# Mutating a helical minibinder against an actinomycete DUF1579 protein

Target, a DUF1579 domain-containing protein from Actinomycetes: MTHAHDFDFWLGEWDVFGPKGRQVGTSSITSMFAGQSGGMLHEHWHGAGGVEGRSINGYDEERGCWHQTWMDGTGGVLLLDGGLRDGAMVLEAPGQRITWTQLDDDPDGAEVRQVWESSEDGGATWTVAFDGRYRRR

Starting minibinder, 74 residues: PLSKRARDALDAIIYEFNMLFIARAAKLSASSGPSGPARRRFRRRRRRLLRDLLAALRRALRRAEDEDEEERRQ

Folding the sequences together gives this model.
């Protein structure tokens, strides 16, 4: 119950930029069941190339961890589990790790950094697949 | 040569699709001993992603050219 709102910093309407400062997409993160205590979040991603994706996210009380199910228009499916680590939300699947970090000294929550890493060698080495700056609209 | 508007649009699209390519390769490698059918499915999805990327790039170039022309008329 105390963990159900650990990901609320991600709620909002966002313009998303890559590391070179170019906009790579937009994302809408909403509360799925407003007025209920579960803290469930829905993500709707629109990429600059026209790829869309959606996720649903929640704290699974019985397993004691956060879960995300992602699906996209190219047929991609990922199921990730995790939770807060050192103030960042970290979700993992085999060979995949996604980290959401809030900026220090940003009480308005104006920016969230999302870094998606992948591994082809069982976690021995990791490649950054996506380094996105979410800027609140 | 490409305008700044066109270069920025293409760069953003390439960045997005590169993420998809990386994620797909990693997912295949994370399976415990990828099979022949799994490798064939991966190659098929990769070909589809390349086709989708080329289509997205062409659309972005047309939009950028149209927007550049519209700007010049003002």
């Amino acid at each position: 119950m105390t963990h159900a709102h650990d990901f609320d910093f991600w709620l909002g309407e966002w313009d998303v930029f890559g590391p070179k400062g170019r906009q790579v997409g937009t994302s809408s993160i909403t509360s799925m069941f407003a007025g209920q205590s579960g803290g469930m979040l829905h993500e709707h991603w629109h990429g600059a190339g026209g790829v869309e994706g959606r996720s649903i996210n929640g704290y699974d009380e019985e397993r004691g961890c956060w879960h995300q199910t992602w699906m996209d228009g190219t047929g991609g499916v990922l199921l990730l589990d995790g939770g807060l680590r050192d103030g960042a939300m970290v979700l993992e699947a085999p060979g995949q790790r996604i980290t959401w970090t809030q900026l220090d000294d940003d009480p308005d929550g104006a920016e969230v950094r999302q870094v998606w890493e992948s591994s082809e060698d069982g976690g021995a080495t990791w490649t950054v697949a996506f380094d996105g700056r979410y800027r609140r609209r | 040569p490409l305008s700044k508007r066109a270069r920025d649009a293409l760069d953003a699209i390439i960045y997005e699709f590169n993420m998809l390519f990386i994620a797909r390769a990693a997912k295949l490698s994370a399976s415990s001993g990828p099979s022949g059918p799994a490798r064939r499915r991966f190659r098929r999805r990769r070909r589809r992603l390349l086709r989708d990327l080329l289509a997205a790039l062409r659309r972005a170039l047309r939009r950028a050219e149209d927007e550049d022309e519209e700007e010049r008329r003002q």

The binder's first helix lay across the target's strands and adjoining loops. At one end, binder Asp8 and Asp11 paired with target Arg22. In the middle, binder Ala12, Tyr15, Met19 and Leu20 covered a nonpolar surface that included target Val24, Val51, Trp116 and Phe130. The far end reached target Pro94 and Glu120, while the second helix touched target Gly49, Thr74 and Gly75.

All structures and changes in binding described here were computed, not measured. Each mutant was compared with the parent sequence, meaning the best design at that point.

## Arg24Lys

Arg24Lys was predicted to impair binding. On the binder's first helix, Arg24 had formed a salt bridge with target Asp72 and a hydrogen bond with target Thr74. Lysine kept the charge but only grazed target Thr74 and Gly76, and binder Arg45 lost its hydrogen bond to the backbone of target Gly75. Charge alone apparently did not reproduce arginine's role in this setting, and the mutation was dropped.

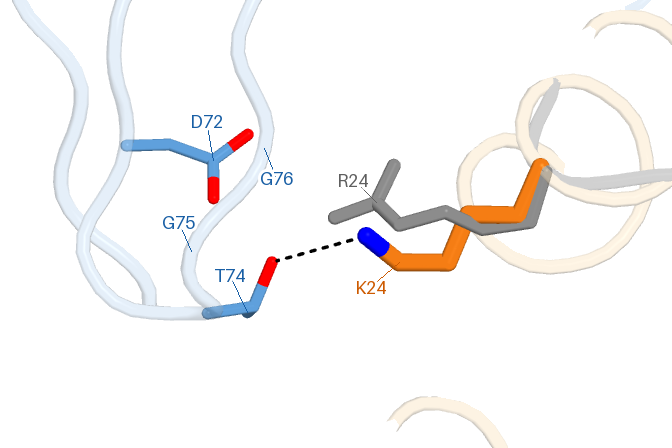
Arg24Lys, with the old side chain in gray, the new one in orange, and target Asp72, Thr74, Gly75 and Gly76 in blue. Each close-up shows one of several predicted models, with close polar atoms joined by dashes; a bond that most other predictions lack is treated as absent in the text.

## Ala30Ser

Predicted affinity decreased with Ala30Ser. Both side chains rested against target Pro94 at the far end of the first helix, so the contacts did not explain the loss. A hydroxyl may simply be a poorer neighbor for a nonpolar proline ring. Alanine stayed.

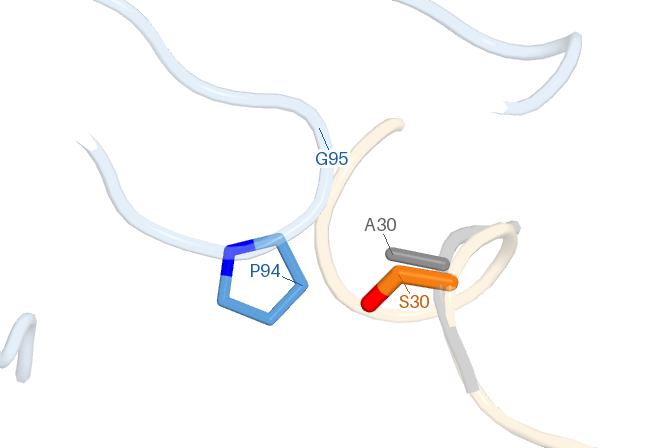
Ala30Ser beside target Pro94 and Gly95.

## Leu20Gln

The Leu20Gln mutant was expected to be a much weaker binder and was set aside. Leucine had packed against target Val51 in the middle of the interface, whereas the mutant could not be placed reliably on the target. A likely reason is that burying a polar amide strips away its water without supplying replacement hydrogen bonds.

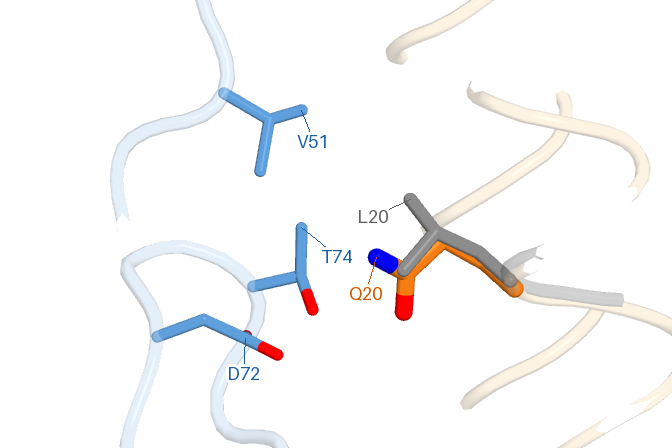
Leu20Gln with target Val51, Asp72 and Thr74.

## Glu16Asn

With Glu16Asn, predicted affinity increased sharply. Glutamate, midway along the first helix, had hydrogen-bonded to the backbone of target Ala48 and Gly49. Asparagine bonded instead to the backbone of target Val24 and to target Trp45, while preserving the packing against target Gly47 and Val51. Binder Phe17 also gained contact with target Gly49, and binder Arg24 bonded to the backbone of target Thr74.

A short, neutral amide can both donate and accept hydrogen bonds, and it probably suited this largely nonpolar spot better than a carboxylate. The mutant became the parent sequence.

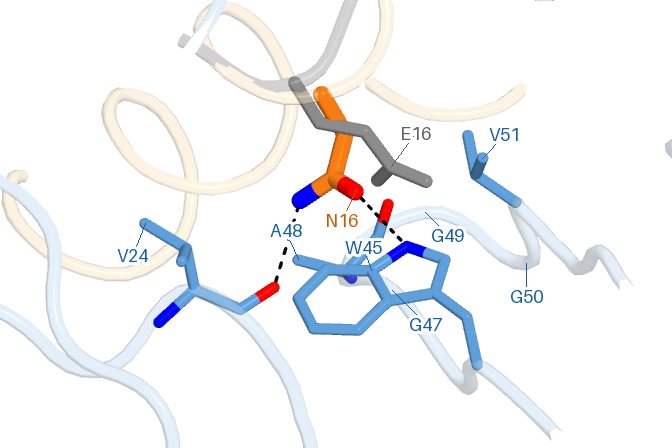
Glu16Asn among target Val24, Trp45, Gly47, Ala48, Gly49 and Val51.

## Ala12Phe and Ile13Thr

Together, Ala12Phe and Ile13Thr were predicted to impair binding severely. Binder Ala12 had sat against target Val24, and binder Ile13 against target Ala48 and Gly49. No dependable bound structure emerged for the mutant. The ring may have been too bulky, or threonine too polar, but the pair did not separate these possibilities. Neither was kept.

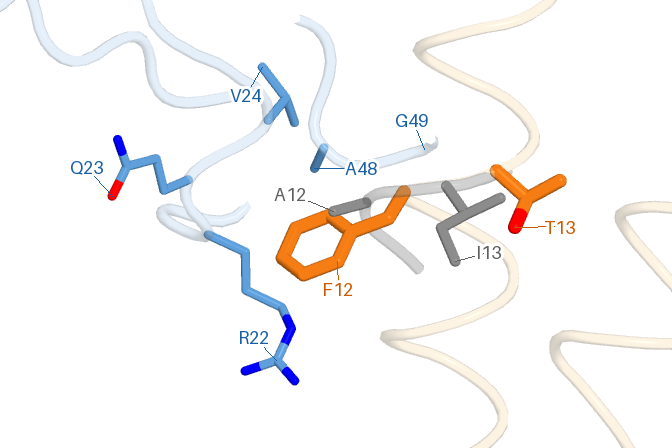
Ala12Phe and Ile13Thr near target Arg22, Val24, Ala48 and Gly49.

## Arg24Val

Arg24Val left predicted affinity about the same. Valine made no lasting contact with the target, giving up arginine's salt bridge to target Asp72 and hydrogen bonds to target Thr74. Binder Phe17 and Ala26 also lost touch with target Gly49 and Ser118, respectively.

The contacts did not explain why valine was tolerated when lysine had not been, although the two were made in different parent sequences. Arginine was retained, but its bonds seemed dispensable here.

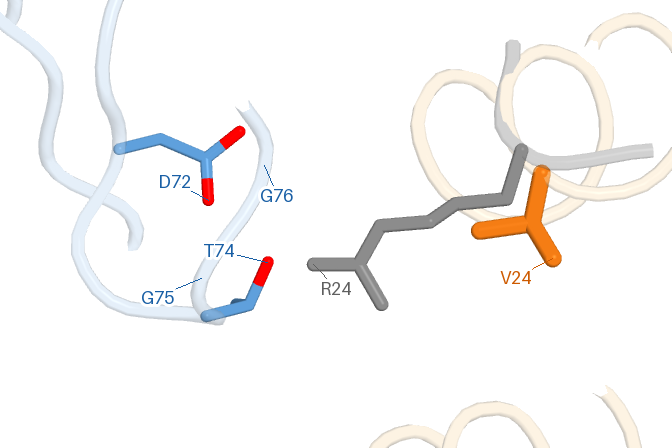
Arg24Val opposite target Asp72, Thr74, Gly75 and Gly76.

## Ala12Glu and Ile13Val

Predicted affinity decreased steeply when Ala12Glu was combined with Ile13Val. Glutamate traded alanine's packing on target Val24 for a salt bridge with target Arg22, while valine preserved the contacts with target Ala48 and Gly49. Among other shifts, binder Leu20 moved from target Val51 to Thr74, and binder Asp11 paired with target Lys20. The added salt bridges apparently could not offset the disturbed nonpolar packing, and the pair was discarded.

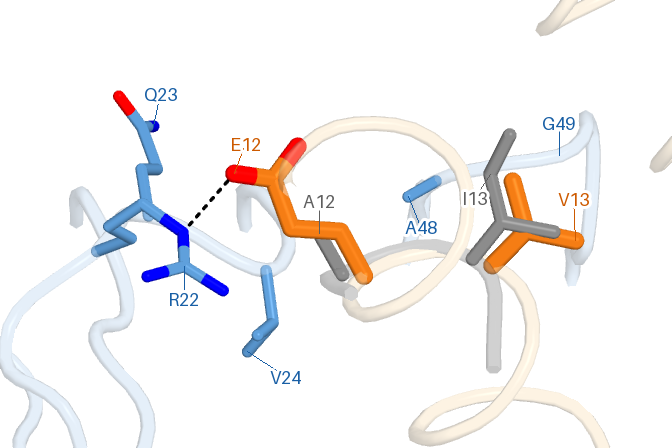
Ala12Glu and Ile13Val with target Arg22, Val24, Ala48 and Gly49.

## Ala12Asp

On its own, Ala12Asp was expected to give a far weaker binder. A charged group replaced the methyl that had touched target Val24, and the binder's placement became uncertain. This single mutation showed that position 12 was sensitive in itself, although either size or charge could have been responsible. The parent sequence was unchanged.

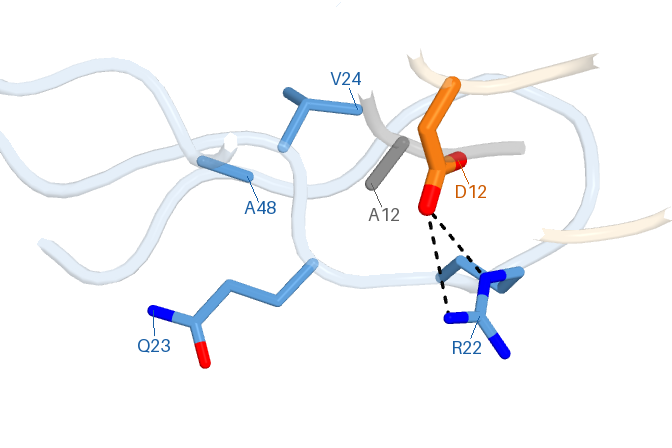
Ala12Asp beside target Arg22, Gln23, Val24 and Ala48.

## Asp11Tyr

Asp11Tyr was predicted to impair binding and was not carried forward. Near the start of the first helix, tyrosine still leaned on target Arg22 but could not form aspartate's salt bridge. Binder Phe17 also lost contact with target Gly49. This basic target loop seemed to prefer an acidic partner to an aromatic one at position 11.

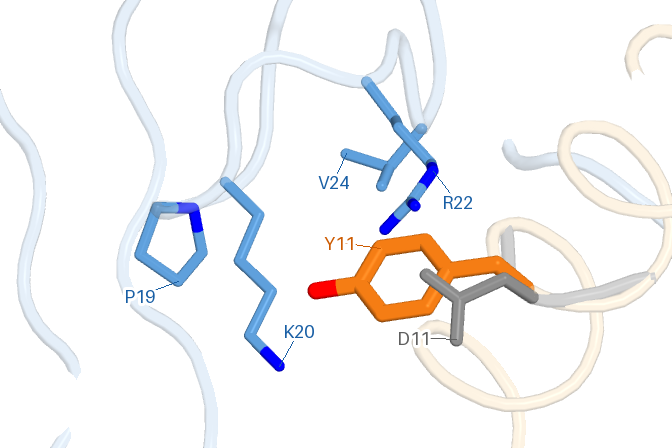
Asp11Tyr near target Pro19, Lys20, Arg22 and Val24.

## Ala12Met

Ala12Met caused a large decrease in predicted affinity. Where alanine had fitted against target Val24, methionine yielded no trustworthy arrangement of the complex. Since methionine is uncharged and nonpolar, limited room was the simplest explanation covering it and the earlier position 12 mutants. Alanine remained.

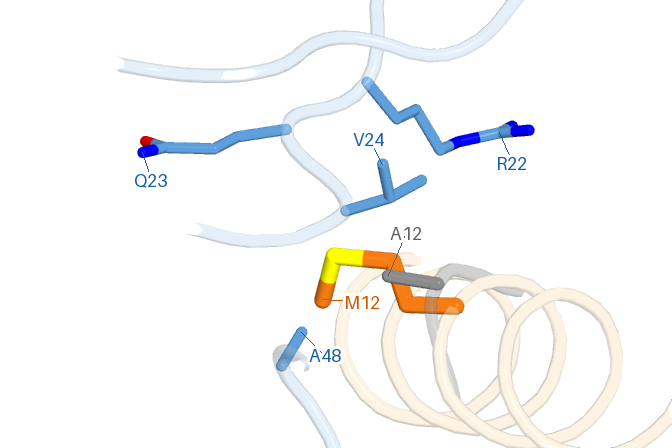
Ala12Met with target Arg22, Gln23, Val24 and Ala48.

## Ala26Tyr

The Ala26Tyr mutant was expected to be a weaker binder. Late in the first helix, alanine had touched target Ser118. Tyrosine instead packed against target Pro94, Gly95 and Ser119 and hydrogen-bonded to the backbone of the first two, while binder Ala30 lost its contact with that proline. The ring may have nudged the helix out of position despite its new bonds. It was not adopted.

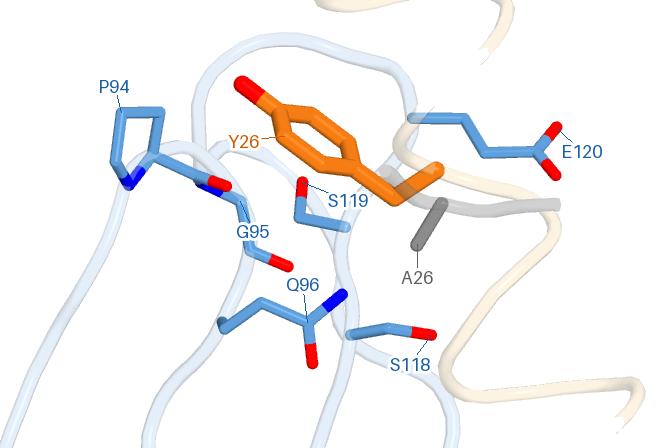
Ala26Tyr among target Pro94, Gly95, Ser118 and Ser119.

## Ala23Tyr

Ala23Tyr was predicted to improve binding. Alanine had touched target Trp116 and hydrogen-bonded through its own backbone to target Gln96. Tyrosine kept both interactions, packed against target Leu78 and Gln96, and added hydrogen bonds to target Trp70 and Asp72. Binder Leu20, Arg24 and Lys27 gained packing on target Asp72, Gly76 and Leu78, respectively, although the arginine lost its bond to the backbone of target Thr74.

The ring probably filled unused space beside the first helix while delivering its hydroxyl to polar partners. Ala23Tyr joined Glu16Asn in the parent sequence.

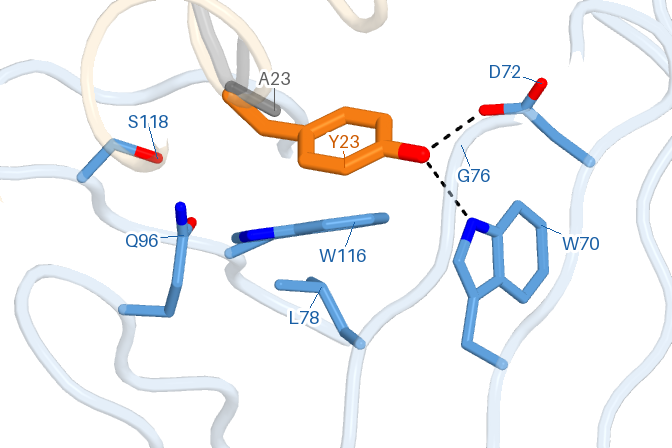
Ala23Tyr among target Trp70, Asp72, Leu78, Gln96 and Trp116.

## Ala12Arg and Arg24Lys

Combining Ala12Arg with Arg24Lys greatly decreased predicted affinity. Binder Arg12 gave up alanine's contact with target Val24, lying along target Arg22 and Gln23 and bonding to the latter's backbone. Binder Lys24 kept a hydrogen bond to target Thr74 but lost the packing on target Gly76. Other losses included the bond from binder Tyr23 to target Trp70. Earlier mutants cast suspicion on both changes, and neither was retained.

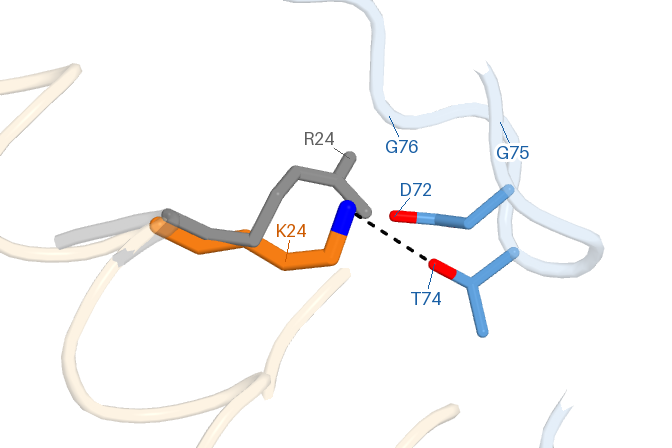
Arg24Lys beside target Asp72, Thr74, Gly75 and Gly76.

## Ile13Arg and Lys27Gln

A much weaker binder was expected from Ile13Arg with Lys27Gln. Isoleucine had covered target Ala48 and Gly49, while lysine had bonded to the backbone of target Val77 and rested on target Leu78. The mutant had no reliable docking position. A long, charged side chain may have fitted poorly at position 13, but the loss could not be assigned to either mutation. Both were dropped.

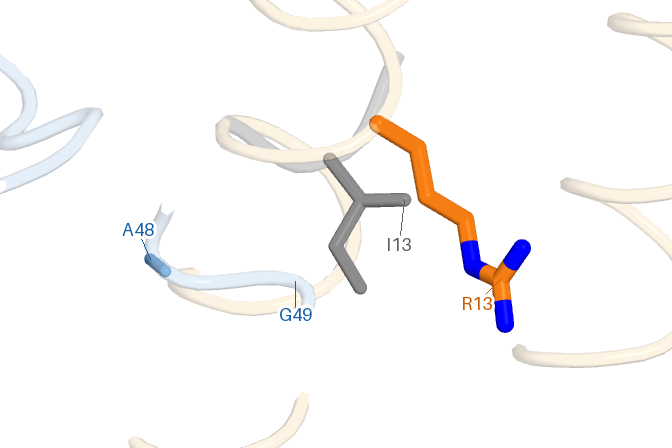
Ile13Arg next to target Ala48 and Gly49.

## Leu20Ser and Ala56Val

Leu20Ser and Ala56Val were jointly predicted to impair binding greatly, so the parent sequence stood. Leucine had packed against target Val51 and Asp72, whereas serine merely brushed target Thr74. On the second helix, valine maintained alanine's contact with target Gly49. Binder Ala12, Asn16 and Phe17 each lost packing too. Although not isolated here, removal of the central leucine was the likelier cause, given the result for Leu20Gln.

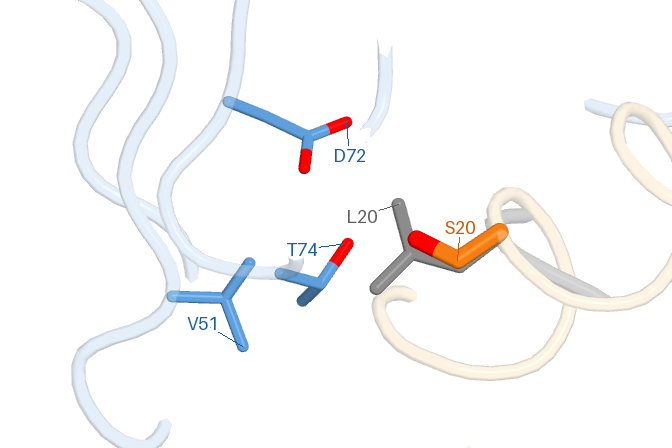
Leu20Ser with target Val51, Asp72 and Thr74.

## Ile13Val and Arg45Trp

Predicted affinity increased with Ile13Val and Arg45Trp. Valine covered target Ala48 and Gly49 as isoleucine had. On the second helix, binder Arg45 had by now only skimmed target Thr74 and Gly75. Tryptophan packed against that threonine and hydrogen-bonded to it, while binder Leu49 lost contact with it.

An indole offers both a broad face and a hydrogen bond donor, which plausibly suited this loop, but neither mutation was tested alone. Both entered the parent sequence.

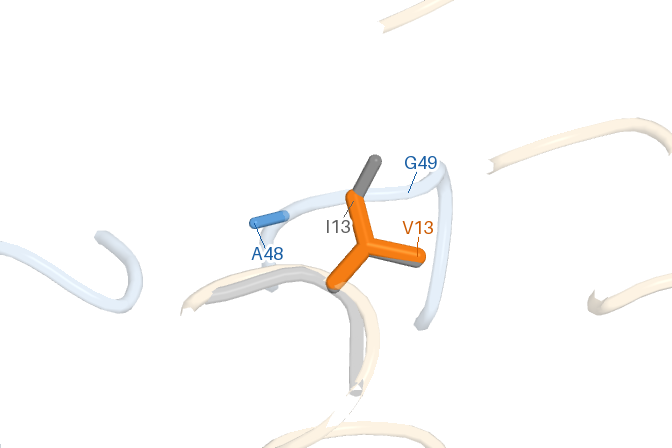
Ile13Val next to target Ala48 and Gly49.

## Met19Phe

Predicted affinity was essentially unchanged by Met19Phe. Like methionine, phenylalanine packed against target Trp116, Ala129 and Phe130, and it also reached target Trp70. Binder Tyr23 gained packing on target Trp70, and binder Arg24 formed a salt bridge with target Asp72. This aromatic patch seemed to accept either large nonpolar side chain, with no clear benefit from the extra contacts. Methionine was kept.

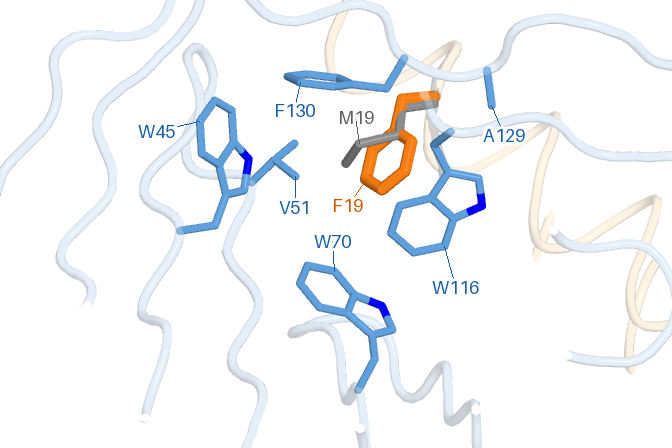
Met19Phe among target Trp70, Trp116, Ala129 and Phe130.

## The final design and the target's preferences

The best design overall carried Ile13Val, Glu16Asn, Ala23Tyr and Arg45Trp. It was expected to be a far stronger binder than the starting design, and its interface was modelled with confidence.

Final sequence: PLSKRARDALDAVIYNFNMLFIYRAAKLSASSGPSGPARRRFRRWRRRLLRDLLAALRRALRRAEDEDEEERRQ

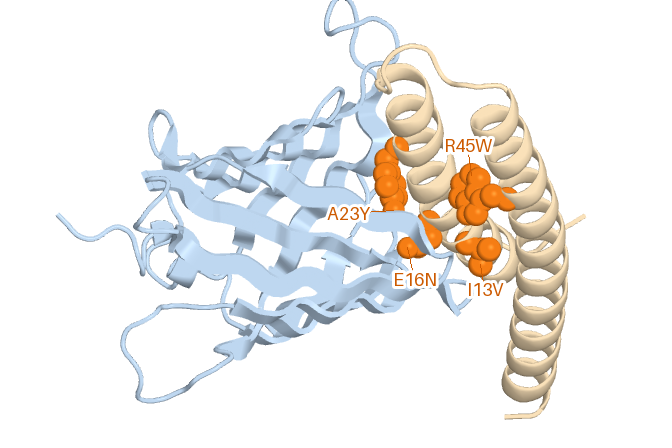
The final complex, with the target in pale blue, the binder in pale orange, and the side chains from Ile13Val, Glu16Asn, Ala23Tyr and Arg45Trp as orange spheres.

The predictions favored an interface carried by binder positions 12, 16, 20 and 23, along one face of the first helix. Position 12 called for a small alanine against target Val24, and position 16 for a short, neutral amide within reach of target Trp45. Position 20 did best with nonpolar leucine over target Val51, and position 23 with tyrosine reaching target Trp70 and Asp72.

Around this core, the predictions favored aspartate at binder position 11, methionine or phenylalanine at 19, and alanine at 26 and 30. Valine at 13 with tryptophan at 45 was favored as a pair. Position 24 tolerated arginine or valine, while lysine fared worse.

The main things to avoid were larger side chains at binder position 12, polar ones at 20 and a bulky ring at 26. New hydrogen bonds or salt bridges were not enough to raise predicted affinity: the favored designs added polar contacts while preserving the central packing on target Val24 and Val51.